The target is a zeta toxin family protein from Bacillus atrophaeus, or possibly one domain of it.

Target sequence: MPKYYTGFKIKSKGYFVTLIIVDVPIEIAKERNKVRYMKTGRMVPESILMKTHQAIPSSYLALKDYVDEYYLYDTRNGKPVLIAEKNQENGEIIHESELLEEFLKKMN

Starting nanobody, numbered sequentially along the chain: QVQLQESGGGLVQPGGSLRLSCAASGDISGILLAGWYRQSPGKQRELVATIRITGRTYHVYSVKGRFTISRENAKNAWYLQMNSLKPEDTGVYYCHALDADFEESWGQGTQVTVSS

In silico complex, binder last:
Amino acid sequence: MPKYYTGFKIKSKGYFVTLIIVDVPIEIAKERNKVRYMKTGRMVPESILMKTHQAIPSSYLALKDYVDEYYLYDTRNGKPVLIAEKNQENGEIIHESELLEEFLKKMN
Amino acid sequence: QVQLQESGGGLVQPGGSLRLSCAASGDISGILLAGWYRQSPGKQRELVATIRITGRTYHVYSVKGRFTISRENAKNAWYLQMNSLKPEDTGVYYCHALDADFEESWGQGTQVTVSS
């Protein structure tokens, strides 16, 4: 049950929307899919994994301006690295411009 | 997947205070979003507060100014300090975590009852 996109919460009375995006290089995503199959017997076909992985940056771009906050993480090394965020106090902040470029390149 | 256990619930008079604790079975430094939800009989489970790995918090309007979520990575725990409790706050409180693998975990719940 891997999800490479959104934690989505509706705020009470006039919804507050948090978008959480998690990214890894595709090779790591394939390895994690294989490990999950060995543990649970559930595997996403590789063609679906590739399509999902390539669609995440488009979803991020389409949604980021319509949510109250977002957090985009890279988790390739098992520890989250915050690539970019939007929060109510500071607006959009890019923390890791090279990782963001790498992430966005996946949609092409 | 982390296992979560709530504690600190109980019976309290209106205006009183309680502190809920969520103990995690392991390291929480990779938990992207930690939170508290509550459920009253006959109602849907609703968000109360969240805290991000960055430390930034969000509290729903009905509890803002009365409740404070906090997080202690060194103790593998997060907390909900509940002050100025009202009968409307009565319910089962659940802790929730979203980890770096995008897996969600829930505690079993702790009862909070606010009654005169």

All structures here are computer models, and the effects on binding are predicted from them rather than measured.

## Variant 1: L33I and R56S

Pairing L33I in CDR1 with R56S in CDR2 is disfavored by the calculation. Ile33 still meets the target's Ile20, as leucine did. Arg56 lay against the target's Asn87, whereas the short serine only grazes target Tyr71. The nanobody also moves, and its Arg52 loses a hydrogen bond to that tyrosine. Either change could be responsible, and the starting design remains the baseline.

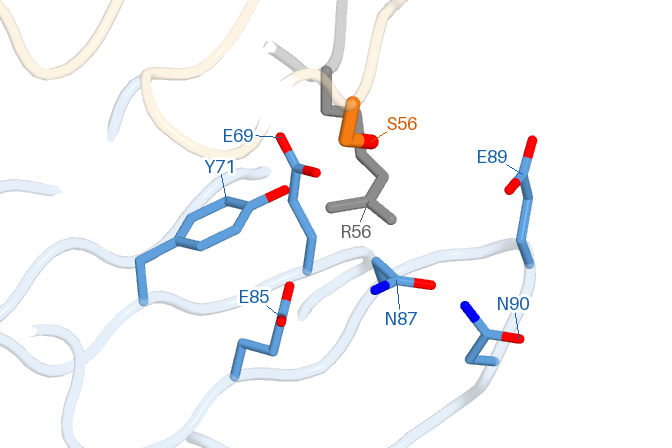
R56S near target Tyr71 and Asn87, with the old side chain in gray, the new one in orange and target residues in blue. Throughout, dashed lines are the polar contacts of just the one model drawn; a bond that most other predictions lack is treated as absent in the text.

## Variant 2: L33I

On its own, L33I is expected to reduce affinity. The contact with target Ile20 survives, but the nanobody settles differently, and its Phe102 leaves target Lys3 while a few contacts form elsewhere. Isoleucine branches closer to the backbone than leucine, which may make it an awkward fit against this strand.

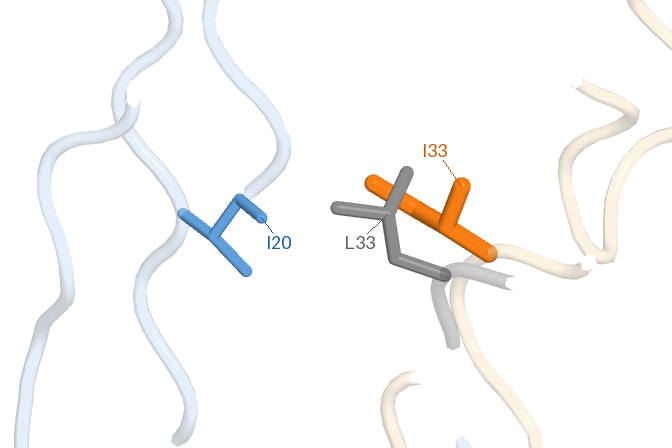
L33I beside target Ile20.

## Variant 3: L32W and E103F

With L32W in CDR1 and E103F in CDR3, the nanobody underperforms in silico by a wide margin. Leu32 was nestled against the target's Tyr73 and Pro80, while Glu103 hardly reached target Arg36. The variant cannot be placed reliably on the target, so its contacts are unknown. Tryptophan may be too bulky for the leucine's site, though the second change clouds that inference.

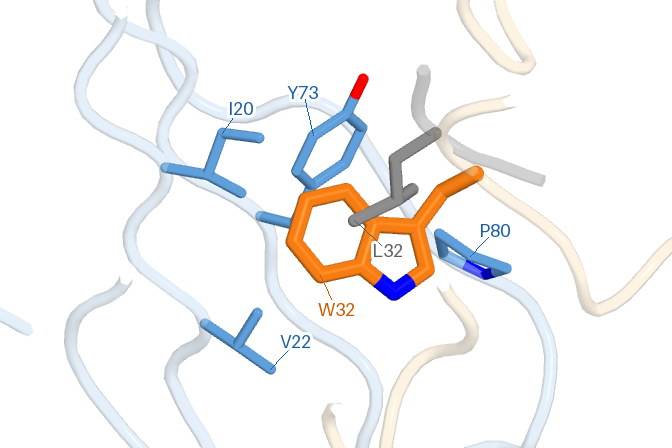
L32W with target Ile20, Val22, Tyr73 and Pro80.

## Variant 4: A100I

The CDR3 change A100I is expected to enhance affinity. Alanine only brushed the target's Val22, Thr75 and Pro80. Isoleucine rests against Thr75, Gly78 and Pro80, all in one target loop, and its larger hydrophobic side chain probably fills space that alanine left empty. The nanobody adjusts its position, bringing framework Leu47 against target Lys13. This variant becomes the baseline.

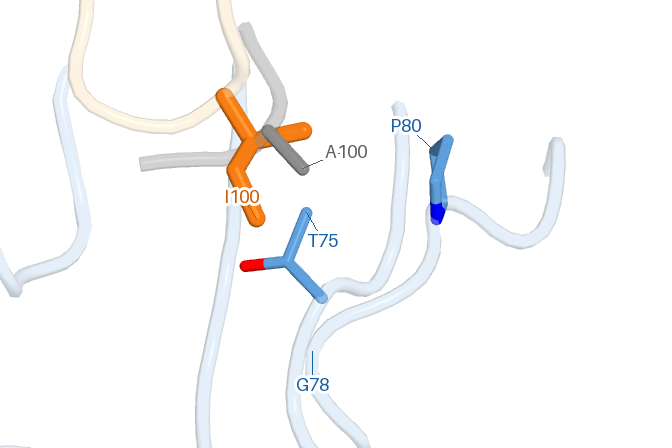
A100I at the target loop containing Thr75, Gly78 and Pro80.

## Variant 5: L98W

L98W, also in CDR3, is expected to give a weaker binder. Leucine made only glancing contact with the target's Lys9 and Ile20, and tryptophan lies against Lys9 and Lys11. However, the nanobody's Glu104 loses its salt bridge to target Lys9, and Phe102 gives up target Pro2 and Gly7 while gaining Lys3. The large ring seems to cost its neighbors more than it adds.

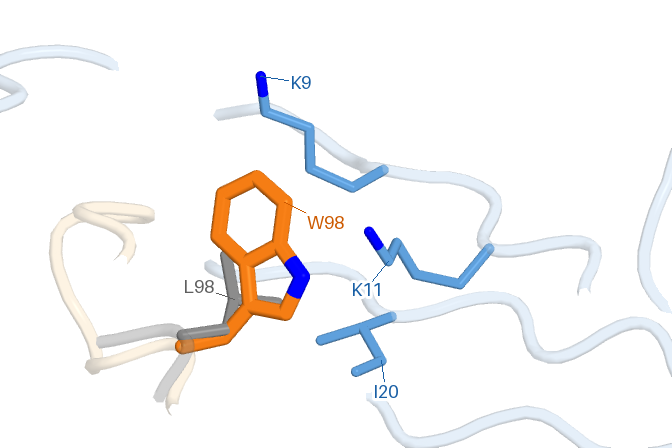
L98W near target Lys9, Lys11 and Ile20.

## Variant 6: Y58F

Y58F in CDR2 leaves predicted affinity about the same. Both rings sit against the target's Phe16, suggesting that the aromatic contact matters more than the tyrosine hydroxyl. The nanobody's Phe102 loses touch with target Pro2 at no evident cost, and the baseline stays as it is.

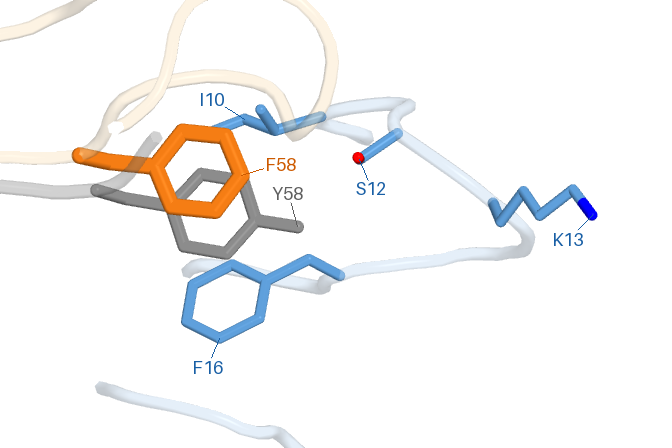
Y58F with target Phe16 and nearby Ile10, Ser12 and Lys13.

## Variant 7: L32F and Y58E

The calculation strongly disfavors L32F combined with Y58E. Phe32 leaves the target's Tyr73 and Pro80 for Thr18, Ile20 and Tyr71. Glu58 finds no stable partner, so the aromatic contact with target Phe16 disappears. As the nanobody repositions, its Ile53 also comes away from target Tyr73. Two hydrophobic patches are disturbed at once, and the cost cannot be divided between them.

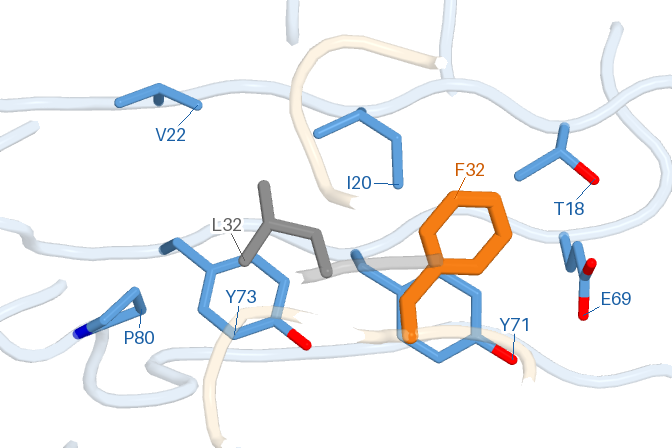
L32F among target Thr18, Ile20, Tyr71, Tyr73 and Pro80.

## Variant 8: R52I and F102L

R52I in CDR2 with F102L in CDR3 performs about as well as the baseline in silico. Arg52 formed a salt bridge with target Glu69 and a hydrogen bond with Tyr71. Isoleucine can make neither, but contacts target Phe8 and Tyr71.

Phe102 covered the target's Pro2, Gly7 to Lys9, Ile20 and Val22, while leucine runs along Lys3 to Thr6 and keeps Val22. The nanobody's Leu33 and Thr50 also reach target Phe8. New hydrophobic contacts may offset the lost polar ones, but neither change is kept.

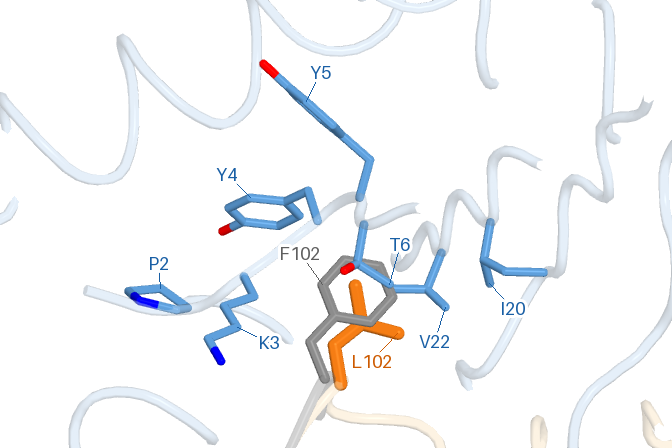
F102L beside target Pro2 to Thr6, Ile20 and Val22.

## Variant 9: I100Y

The calculation has no real preference between I100Y and the baseline. Tyrosine keeps the target's Thr75 and Gly78 but trades Pro80 for Arg32, on a helix. The nanobody's Asp101 and Glu103 both form salt bridges with target Arg36. These bring no net gain, perhaps because exposed charges already interact well with water, so Ile100 stays.

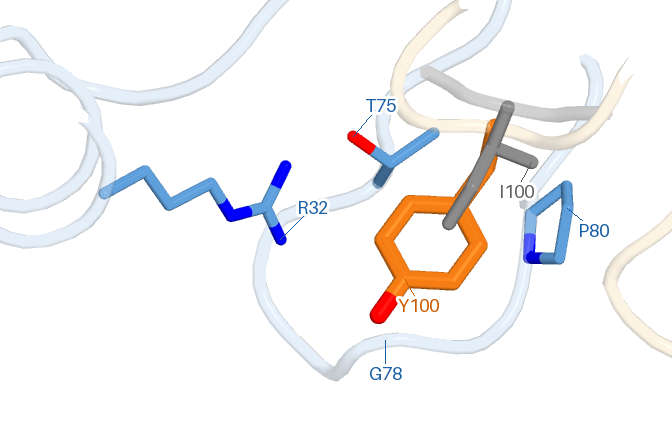
I100Y with target Arg32, Thr75, Gly78 and Pro80.

## Variant 10: L32V and R52H

Together, L32V and R52H are expected to reduce affinity sharply. No dependable binding arrangement emerges. Valine may be too short to replace leucine against target Tyr73 and Pro80, and histidine lacks arginine's reach and steady charge for target Glu69. Since variant 8 tolerated losing that salt bridge, its loss alone is an unconvincing explanation.

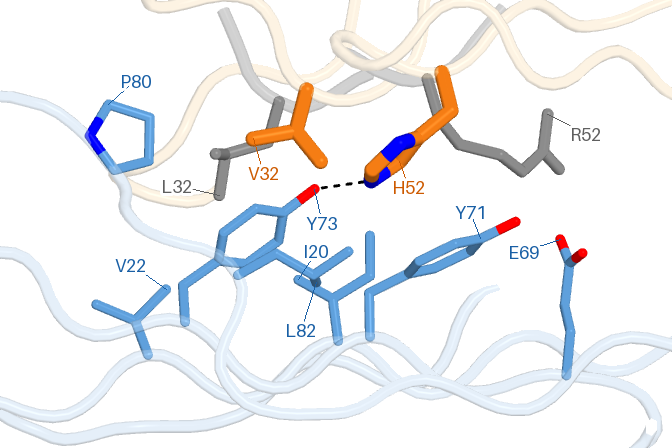
R52H and L32V near target Glu69, Tyr71, Tyr73 and Pro80.

## Variant 11: S29G and D101N

S29G in CDR1 plus D101N in CDR3 makes little difference to predicted affinity. Position 29 only skims the target's Pro80 with either residue. Asp101 lay against target Lys3, and the uncharged asparagine meets Lys3 and Tyr4 only lightly. Neither original side chain appears essential, and the baseline is unchanged.

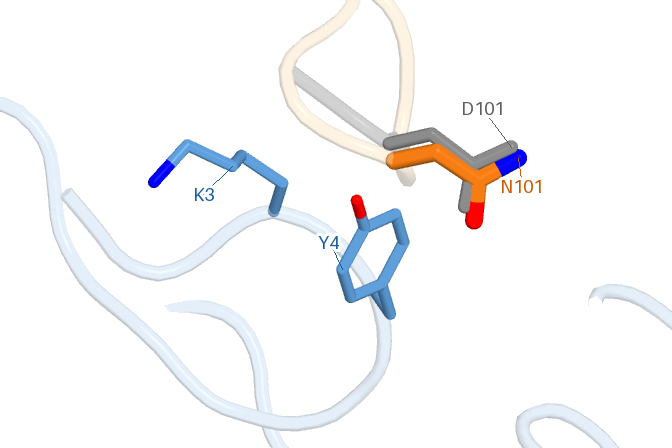
D101N next to target Lys3 and Tyr4.

## Variant 12: S29G and F102G

When S29G is paired with F102G, the variant underperforms in silico. Gly29 again sits at the fringe. Gly102 loses phenylalanine's broad contact, including target Phe8, Ile20 and Val22, and only brushes Lys3. The nanobody moves, breaking the salt bridge between its Glu104 and target Lys9. Because S29G was tolerated in variant 11, the missing hydrophobic side chain is the likelier cause.

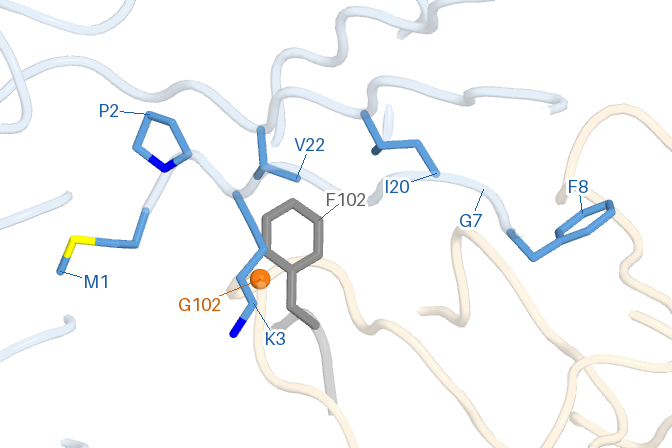
F102G near target Lys3, Phe8, Ile20 and Val22.

## Variant 13: Y58G and L98Y

A much weaker binder is expected from Y58G with L98Y. The modelled complex is too uncertain to read contacts from. Glycine removes the ring that met target Phe16, while tyrosine adds bulk near target Lys9, where tryptophan was already disfavored. Both changes could contribute.

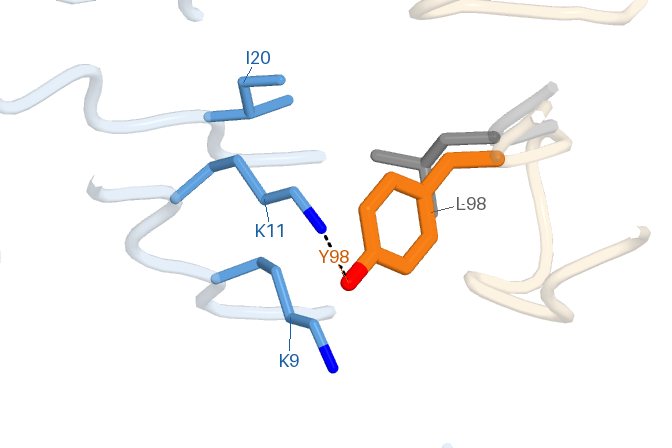
L98Y near target Lys9, Lys11 and Ile20.

## Variant 14: L33V and R52W

L33V with R52W is heavily disfavored by the calculation. Here too, the nanobody has no trustworthy placement. Valine shortens the side chain facing target Ile20 and branches early, like the isoleucine in variant 2. Tryptophan puts a rigid, uncharged ring where arginine engaged target Glu69 and Tyr71. Poor fit at either site is plausible.

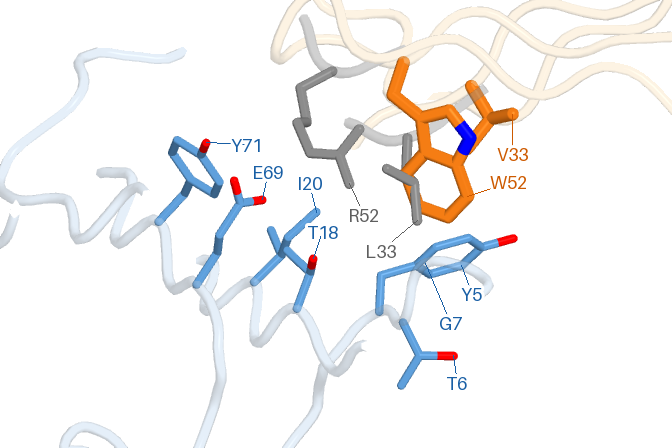
R52W and L33V with target Ile20, Glu69 and Tyr71.

## Variant 15: D101F and F102L

The adjacent changes D101F and F102L outperform the baseline in silico. Phe101 gives up aspartate's contact with target Lys3 and lightly meets Arg32. Leu102 keeps target Gly7, Phe8 and Val22, a smaller footprint than phenylalanine had. These contacts do not explain the gain, and neither change is tested alone. Both join A100I in the new baseline.

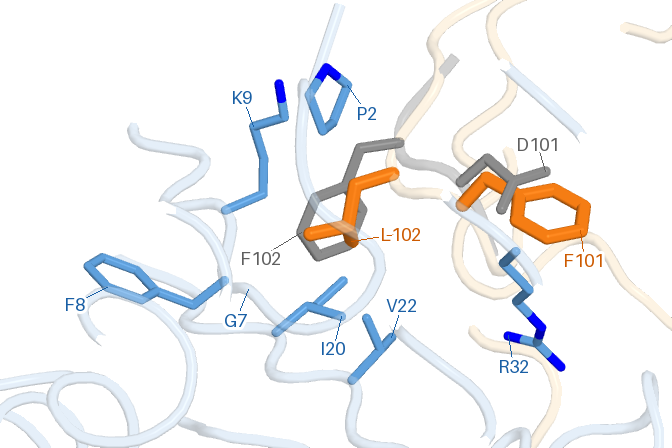
F102L and D101F with target Gly7, Phe8, Val22 and Arg32.

## Variant 16: I53V and Y58F

In CDR2, I53V with Y58F is expected to make a stronger binder. Val53 retains the target's Tyr73 and Pro80, and Phe58 retains Phe16. The differences lie elsewhere: the nanobody reseats so that its Leu33, Leu47 and Val60 meet target Phe8, Ile10 and Ser12, respectively.

Y58F alone was neutral on an earlier baseline, hinting that the smaller valine permits this fit, though the pair may act together. Both are carried forward.

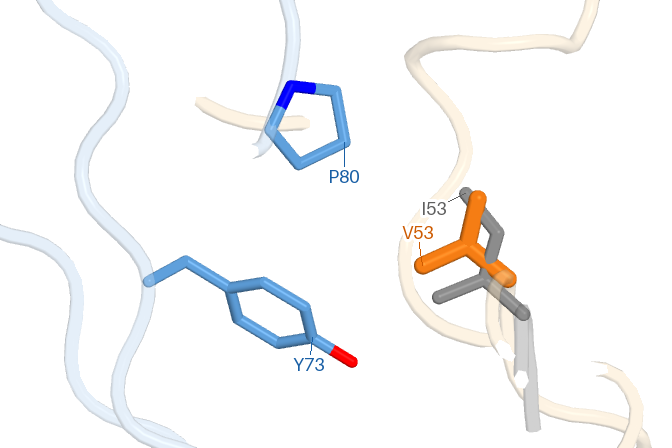
I53V against target Tyr73 and Pro80.

## Variant 17: I100L

I100L is expected to lower affinity. Leucine keeps the target's Thr75 but loses Gly78 and Pro80. The nanobody moves, separating its Leu33 and Leu47 from target Phe8 and Ile10, and breaking the hydrogen bond from its Arg56 to target Asn90. Isoleucine's shape apparently suits this loop better than that of its isomer, so it stays.

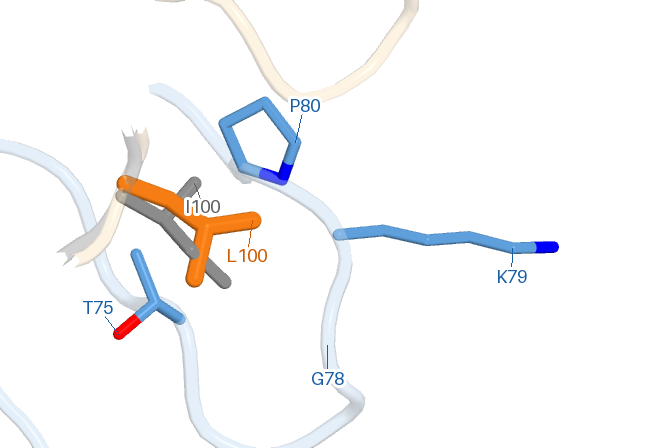
I100L at target Thr75, Gly78, Lys79 and Pro80.

## The resulting design

The best design is variant 16, carrying I53V, Y58F, A100I, D101F and F102L. It has a confidently modelled interface and is predicted to bind far better than the start.

Final sequence: QVQLQESGGGLVQPGGSLRLSCAASGDISGILLAGWYRQSPGKQRELVATIRVTGRTFHVYSVKGRFTISRENAKNAWYLQMNSLKPEDTGVYYCHALDIFLEESWGQGTQVTVSS

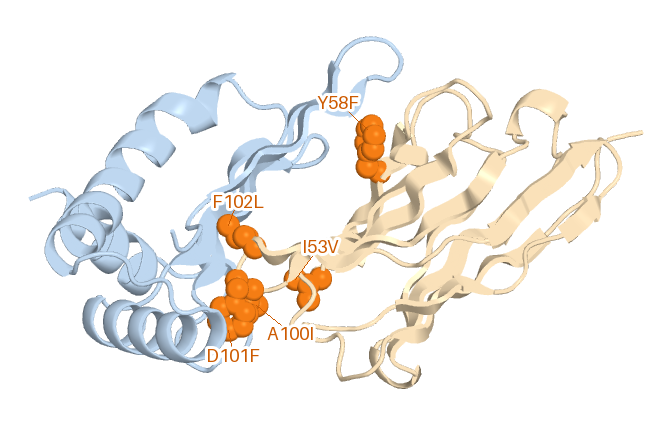
The final complex, with the target in pale blue, the nanobody in pale orange and side chains that differ from the start as orange spheres.

## What this target wants

The predictions favor closely fitted hydrophobic side chains across the target's strands and the loop around Pro80. The nanobody's Leu32 and Val53 share target Tyr73 and Pro80, while Ile100 fills the space by Thr75 and Gly78. Tyrosine is tolerated at 100, but alanine and leucine do less well.

On the strands, the models favor the nanobody's Leu33 against target Phe8 and Ile20, an aromatic ring at 58 against Phe16, and a hydrophobic side chain at 102 against Val22. Leu102 is favored in combination with Phe101, which reaches target Arg32 in the final model.

Polar contacts border this surface: the nanobody's Arg52 engages target Glu69 and Tyr71, and Arg56 engages Glu89 and Asn90. Arg52 appears replaceable in at least one combination, and the added salt bridges to target Arg36 bring no predicted benefit.

The calculations argue against early-branching side chains at nanobody position 33, large rings at 98, and stripping the side chain from 58 or 102. Every variant that replaces Leu32 also fares far worse, although each carries a second change. Size alone is a poor guide here, since even swapping leucine and isoleucine can alter how the whole nanobody is predicted to sit.